How does a binder grip a surface where greasy side chains lie among charged and polar ones? The histone-like protein p6 of Picovirinae poses this problem with a site made of strands, rich in valine and methionine, and a helical stretch bearing glutamate and arginine. Covering nonpolar groups frees water, but any polar group covered along with them needs a new partner.

The target sequence: MRKMMQREVTYTTAQLARMKMEDGQVTAEVLEPVTLIGNLSVEQAQREINKRPEFKENPAQVVGVEPNTQLYELPLDVFLEHATVKERPAAKEEVAEVQA

The starting binder, a 124-residue nanobody: QVQLVESGGGLVQAGGSLRLSCAASRRTGNILETAWFRQAPGKEREFVAKIIGFNGSTTYGDSVKGRFTISRDNAEYLVYLQMDSLKPEDTAVYYCAAQIVSLRGGRLTFNDYWGQGTQVTVSS

The predicted pose of the binder on its target:
């Protein structure tokens, strides 16, 4: 029987609108949402949206975020084939001291 | 729910300067605009300055033009009011206000939030 591993992945749906100033008034158009990886705040999502090529010349504003978490399962041998080994992070006290 | 917190108020001599800050403690939408208002005892609340979030456009009340500057940081987390050449007439409680746009149930909603205010006192 093939061994399995499980992983939770959090996604954030970024709700988008485009706002413009026309004749002293703000106009707004609701856009299609974008799914981002991670549990992002509005500010974090806005930074990710700003990096997208389709929004560089015609910026969109993040007007809401909705996180959700999905549990994924894949065969362990598949995971090991594609994974890389990383050193474990230092103890939290050491990491916090260095970052301060 | 968004809470706005003002800071930087205090006592200053006429001709001096102060810088007020406005911070949002939680955000669930996009800040459309941030504004400063002030109210002296016995007077109506007066518009001071505003900045539009998506384009950075600024507007000032006539009584403060050329002396006050509204700005925001690179990350748009804080809005500042730089007050120069202060006069005793500038003595007031200064309030930060923000209009926030969010998408709820497929519709854009606009909500206004106010801080509790910070006292600025300009002595002769």
């Amino acid at each position: 029987m093939r061994k399995m591993m499980q992983r939770e992945v959090t996604y954030t749906t970024a709700q988008l609108a485009r706002m413009k100033m026309e004749d002293g008034q703000v106009t707004a158009e609701v856009l299609e949402p974008v799914t981002l990886i991670g549990n992002l705040s509005v500010e974090q999502a806005q930074r990710e949206i700003n990096k997208r090529p389709e929004f560089k010349e015609n910026p969109a504003q993040v007007v809401g975020v909705e996180p959700n978490t999905q549990l994924y399962e894949l065969p362990l041998d598949v995971f090991l084939e594609h994974a890389t080994v990383k050193e474990r992070p230092a103890a939290k006290e050491e990491v916090a001291e260095v970052q301060a | 729910q968004v809470q706005l917190v003002e800071s930087g108020g205090g006592l200053v001599q006429a001709g001096g300067s102060l810088r007020l800050s406005c911070a949002a403690s939680r955000r669930t939408g996009n800040i459309l605009e941030t504004a400063w208002f002030r109210q002296a005892p016995g007077k109506e609340r007066e518009f001071v300055a505003k900045i539009i979030g998506f384009n950075g456009s600024t507007t000032y009340g006539d009584s403060v033009k050329g002396r006050f500057t509204i700005s925001r940081d690179n990350a748009e987390y804080l809005v500042y009011l730089q007050m120069d050449s202060l006069k005793p007439e500038d003595t007031a409680v200064y309030y930060c206000a923000a209009q926030i746009v969010s998408l709820r149930g497929g519709r854009l909603t606009f909500n206004d939030y106010w801080g509790q205010g910070t006292q600025v006192t300009v002595s002769s």

All structures and effects on binding described here are computed, not measured in a laboratory. Numbering runs sequentially along each chain and follows no antibody scheme. Every edit is to the binder, and each variant is built from and compared with the incumbent, the best design so far.

The binder's S102, in CDR3, only grazes the target's strand residue V63. Could S102T give a tighter hold? No, the predicted hold stays similar. Threonine also just grazes V63, so its extra methyl group apparently finds little to cover. Serine stays.

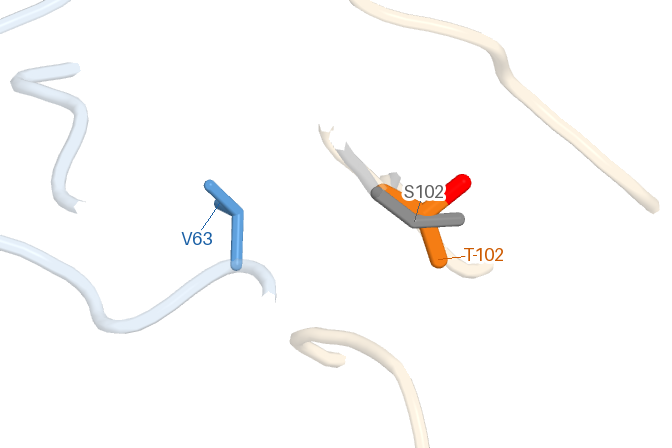
S102T beside the target's V63, with the old side chain gray, the new one orange and target residues blue. Only one of the repeated predictions is pictured each time, with dashes for its possible hydrogen bonds; the discussion ignores those that don't recur across predictions.

The binder's G29, in CDR1, lightly touches the target's V42, V62 and V63, where helix meets strand. True or false: G29I changes binding very little. False; predicted binding deteriorates sharply. The variant has no reliable pose, and glycine stays. Nearby valines might seem to invite isoleucine, but the loop probably lacks room for it or needs glycine's backbone freedom.

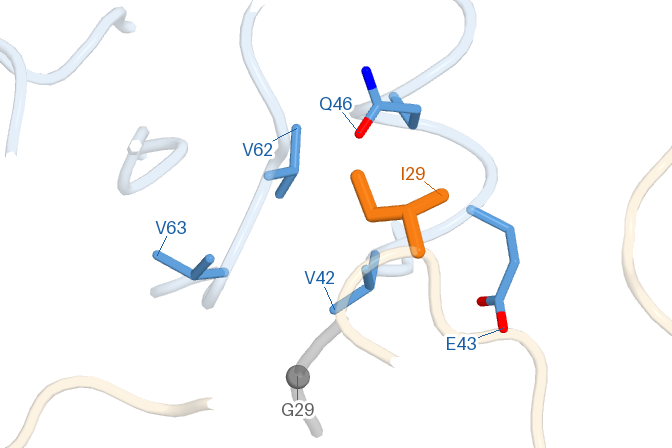
G29I laid onto the incumbent's pose, with the target's V42, E43, Q46, V62 and V63.

In CDR3, the binder's L108 rests against the target's V30. Is binding gained or reduced with L108H? Reduced, and greatly, in the prediction. No convincing complex forms, so leucine is kept. Histidine's polar ring is plausibly a poor substitute beside a valine, which offers its nitrogens no side-chain hydrogen bond.

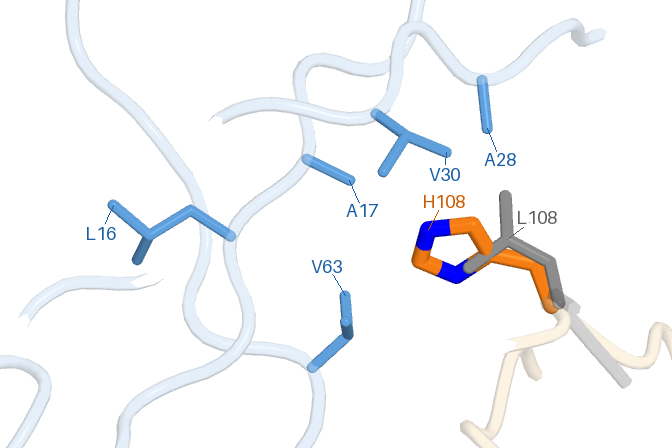
L108H with the target's L16, A17, A28, V30 and V63.

Would you expect G29V, at the binder glycine that skims the target's V42, V62 and V63, to loosen the hold? Yes, the modelled hold loosens drastically, leaving no dependable pose. Valine is smaller than isoleucine but also branches next to the backbone, so it may meet the same crowding or strain. Glycine remains.

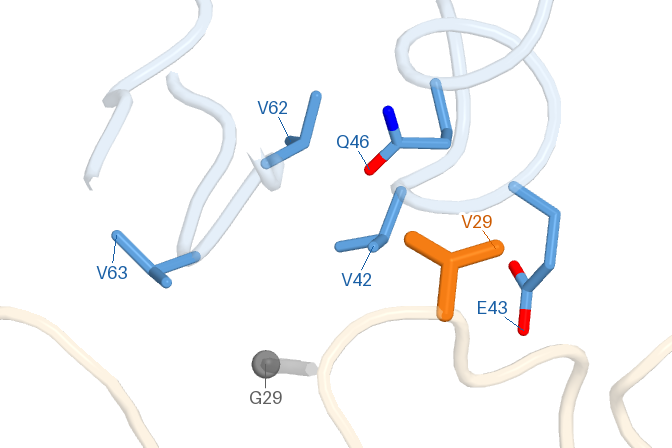
G29V laid onto the incumbent's pose, with the target's V42, E43, Q46, V62 and V63.

The binder's G29 brushes the target's V42, V62 and V63, its L32 in CDR1 lies against V26, and its V101 in CDR3 meets M19 and V63. Briefly: G29R, L32F and V101I together, and binding? They impair it severely, by prediction, and none is kept. With no trustworthy pose, blame cannot be assigned. Losing glycine could be enough, given the earlier variants, so little is learned about the other two edits.

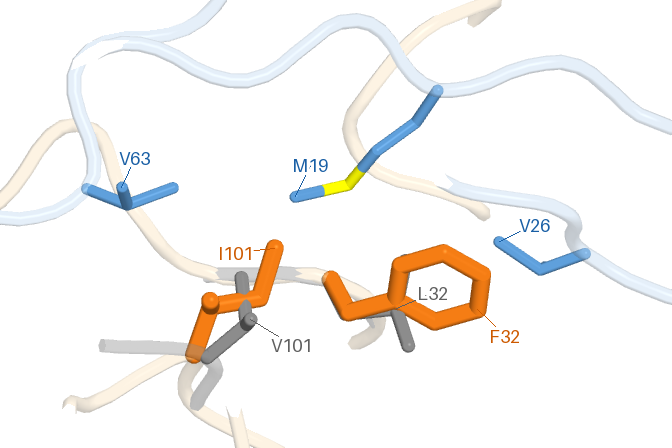
V101I and L32F laid onto the incumbent's pose, with the target's M19, V26 and V63.

The binder's N30, in CDR1, sits against the target's Q61 and V63 and hydrogen-bonds to the backbone of V62. If N30A were made, would binding suffer? No, predicted binding would actually improve. Alanine keeps the Q61 contact, no longer packs against V63, and bonds to V62 backbone to backbone. The smaller side chain likely lets the loop settle close enough for its main chain to pair with the target's strand. This variant becomes the incumbent.

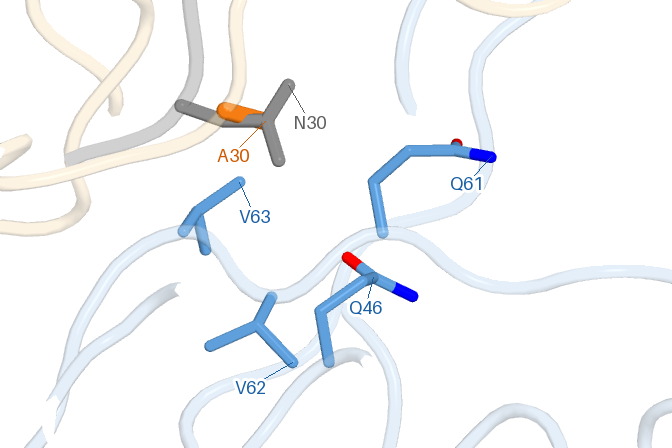
N30A with the target's Q46, Q61, V62 and V63.

In the binder's CDR1, R26 grazes the target's E43, G29 skims V42, V62 and V63, and A30 touches Q61 and pairs with V62. Could R26Y, G29A and A30T together tighten the hold? No, the computed hold is far looser, with no settled pose, and the incumbent stands. Added bulk at 29 or 30 may push the loop off the strand, but the edits are not separated, so even alanine at 29 cannot be singled out.

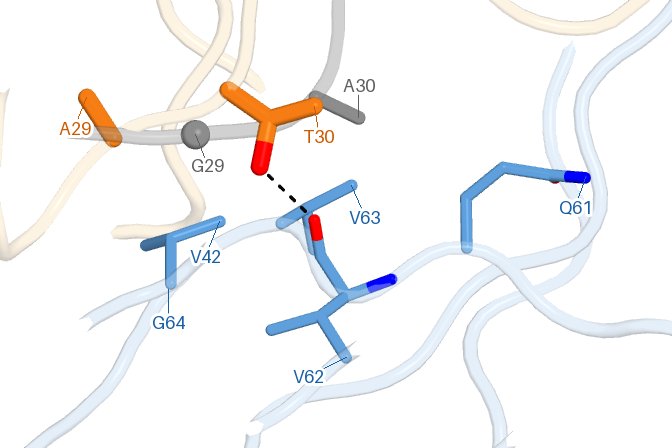
A30T and G29A with the target's V42, Q61, V62, V63 and G64.

The binder's A30 lies against the target's Q61 and shares a backbone hydrogen bond with V62. True or false: A30I changes binding very little. False; predicted binding deteriorates badly, and no credible pose emerges. Alanine stays. As it outperforms both polar asparagine and nonpolar isoleucine, small size seems to matter more here than greasiness.

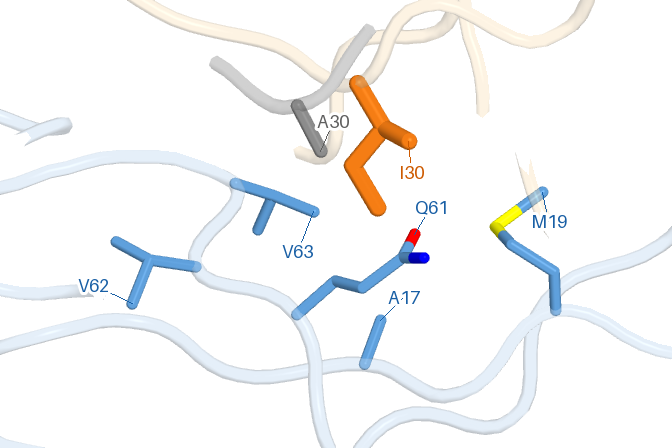
A30I with the target's A17, M19, Q61, V62 and V63.

The binder's R27, in CDR1, packs against E43 on the target's helix, forming a salt bridge and a backbone hydrogen bond with it. Is binding gained or reduced with R27L? Gained, by a large predicted margin. Leucine gives up the salt bridge but keeps the other contacts with E43 and adds packing on V42, while the binder's R26 gains a backbone hydrogen bond to E43. An exposed ion pair is often worth little because water competes for both charges, so covering V42 and seating the loop better probably outweigh its loss. This variant is the new incumbent.

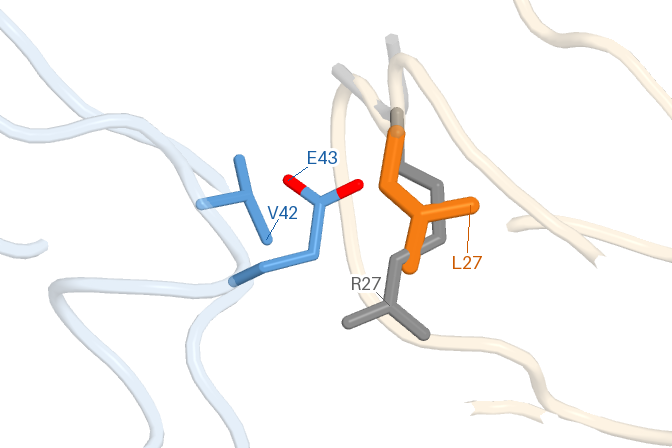
R27L with the target's V42 and E43.

Next door, the binder's T28 makes only glancing contact with the target's V42, V63 and G64. Would you expect T28N to loosen the hold? No, the predicted hold is essentially unchanged. Asparagine brushes the same residues, suggesting that either small polar side chain serves. Threonine is retained.

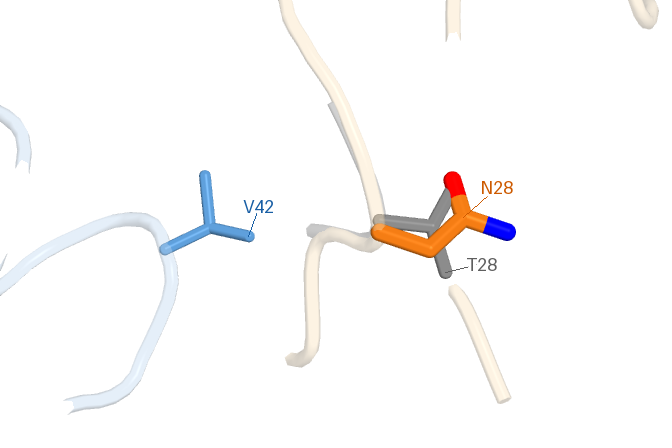
T28N beside the target's V42.

The binder's T28 grazes the target's V42, V63 and G64, its A30 touches Q61 and pairs with V62, and its F54 in CDR2 covers M19, K20, M21 and V26. Briefly: T28R, A30L and F54L together, and binding? They impair it heavily in the model, which finds no reliable pose, and all are dropped. Leucine may crowd position 30 as isoleucine seems to, and losing the phenyl ring may uncover the methionines, but no edit is isolated.

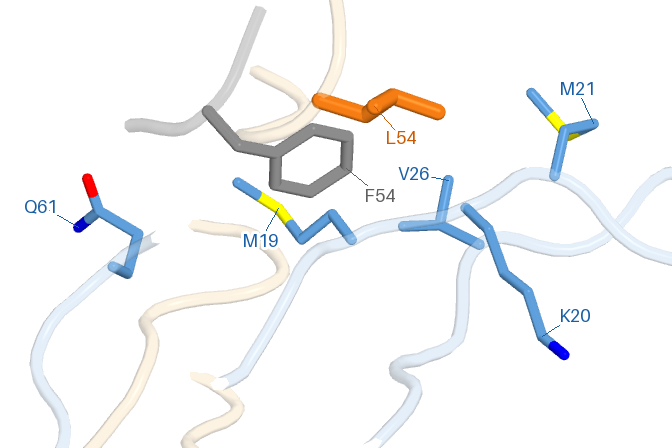
F54L with the target's M19, K20, M21, V26 and Q61.

In CDR3, the binder's L103 packs against the target's Q15, V30 and V63 and pairs backbone to backbone with V63. If L103Y were made, would binding suffer? No, it is predicted to hold steady. Tyrosine keeps all those contacts, so there seems to be room for a ring but little reward for one. The incumbent keeps leucine.

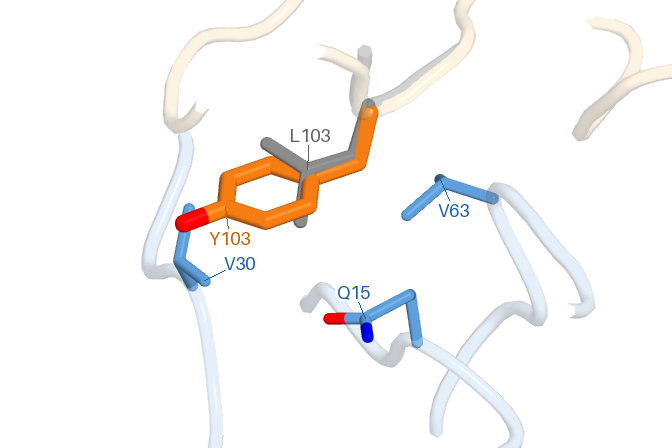
L103Y with the target's Q15, V30 and V63.

With A30 and L27 in place, the binder's S102 still only skims the target's V63. Could S102T give a tighter hold in this setting? No, the computed hold stays similar. Threonine's contact is again marginal, as expected of a side chain contributing little, and serine remains.

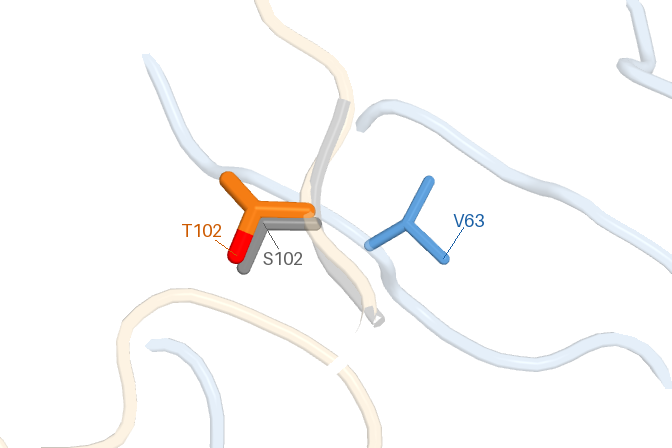
S102T beside the target's V63.

The binder's L103 lies on the target's Q15, V30 and V63, with a backbone bond to V63. True or false: L103F changes binding very little. True, as predicted here. Phenylalanine preserves these contacts, and the binder's L108 now also reaches V63, without evident benefit. Leucine and both rings apparently cover this patch about equally well, and the incumbent is unchanged.

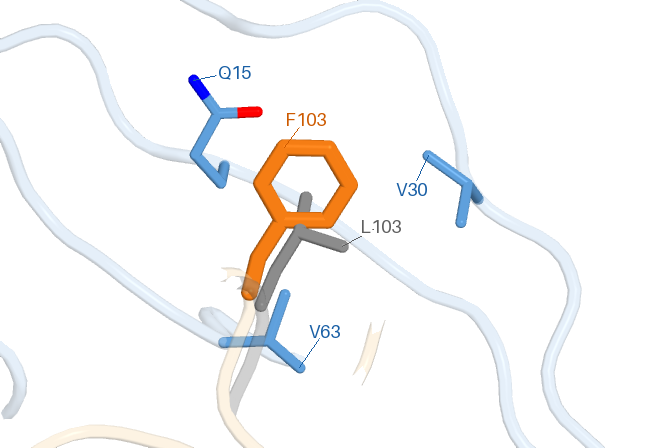
L103F with the target's Q15, V30 and V63.

The binder's L32 rests on the target's V26, its L103 meets Q15, V30 and V63, and its F110 in CDR3 has no consistent target contact. Is binding gained or reduced with L32A, L103Y and F110W together? Gained, clearly, in the prediction. Alanine only brushes M19 and V26, tyrosine keeps leucine's contacts, and tryptophan packs against the target's A28. The binder's I52 now meets V26, and its L108 reaches A28 and V63.

Trimming one side chain while enlarging another may let the binder lie more snugly across the strands. L103Y alone was neutral, which points toward the other edits or the combination, though none can take sole credit. All three pass into the new incumbent.

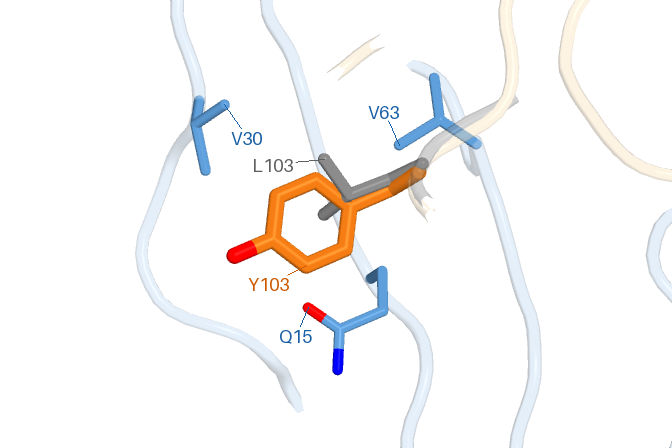
L103Y with the target's Q15, V30 and V63.

In this repacked binder, T28 still lightly touches the target's V42, V63 and G64. Would you expect T28N to loosen the hold now? No, the modelled hold is much the same. Asparagine again makes the same slight contacts, consistent with a minor role for this side chain. Threonine stays.

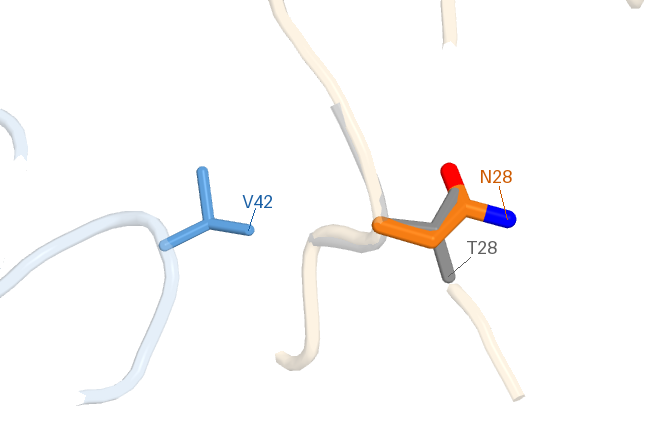
T28N beside the target's V42.

The binder's G29 skims the target's V42, V62 and V63, its Y103 covers Q15, V30 and V63, and its L108 packs against A28, V30 and V63. Briefly: G29D, Y103D and L108M together, and binding? They impair predicted binding greatly, leaving no believable pose, and none is adopted. Both aspartates would bring charge near valines, and one displaces glycine, so either could be responsible. Methionine's own effect is unknown.

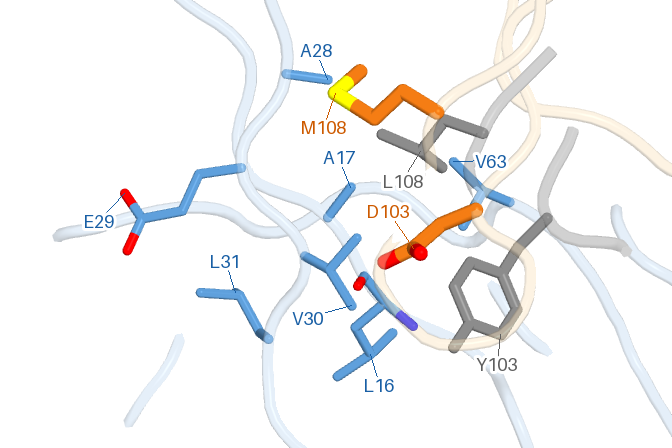
Y103D and L108M laid onto the incumbent's pose, with the target's L16, A17, A28, E29, V30, L31 and V63.

The best design overall carries R27L, N30A, L32A, L103Y and F110W. It is predicted to bind far better than the starting nanobody, and its interface is modelled with confidence.

Its sequence: QVQLVESGGGLVQAGGSLRLSCAASRLTGAIAETAWFRQAPGKEREFVAKIIGFNGSTTYGDSVKGRFTISRDNAEYLVYLQMDSLKPEDTAVYYCAAQIVSYRGGRLTWNDYWGQGTQVTVSS

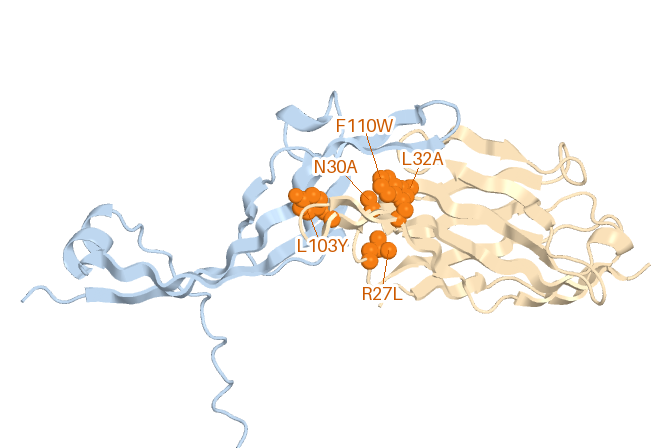
The whole final complex, with the target pale blue, the binder pale orange and side chains that differ from the start as orange spheres.

What, then, does this target want? The predictions favor close backbone contact surrounded by nonpolar packing. Binder positions 30 and 103 pair their backbones with the target's V62 and V63, and the backbones of 26 and 27 bond to E43. Position 27 does better with leucine, which covers V42, than with a salt-bridging arginine. Position 29 favors glycine and position 30 alanine.

Across the strands, the favored design sets leucine or an aromatic ring at 103 against the target's Q15, V30 and V63, and leucine at 108 against A28, V30 and V63. Tryptophan at 110 and alanine at 32 are supported only together, alongside Y103. The binder's F54 and I52 cover the target's V26, with F54 and V101 on M19 and the framework's Y77 on E43, though none of these is tested alone. Conservative swaps at 28 and 102 make little difference.

The predictions argue against bulky, branched side chains at 29 and 30 and against histidine at 108. Charge facing the target's valines is also suspect, although that evidence comes only from combined edits.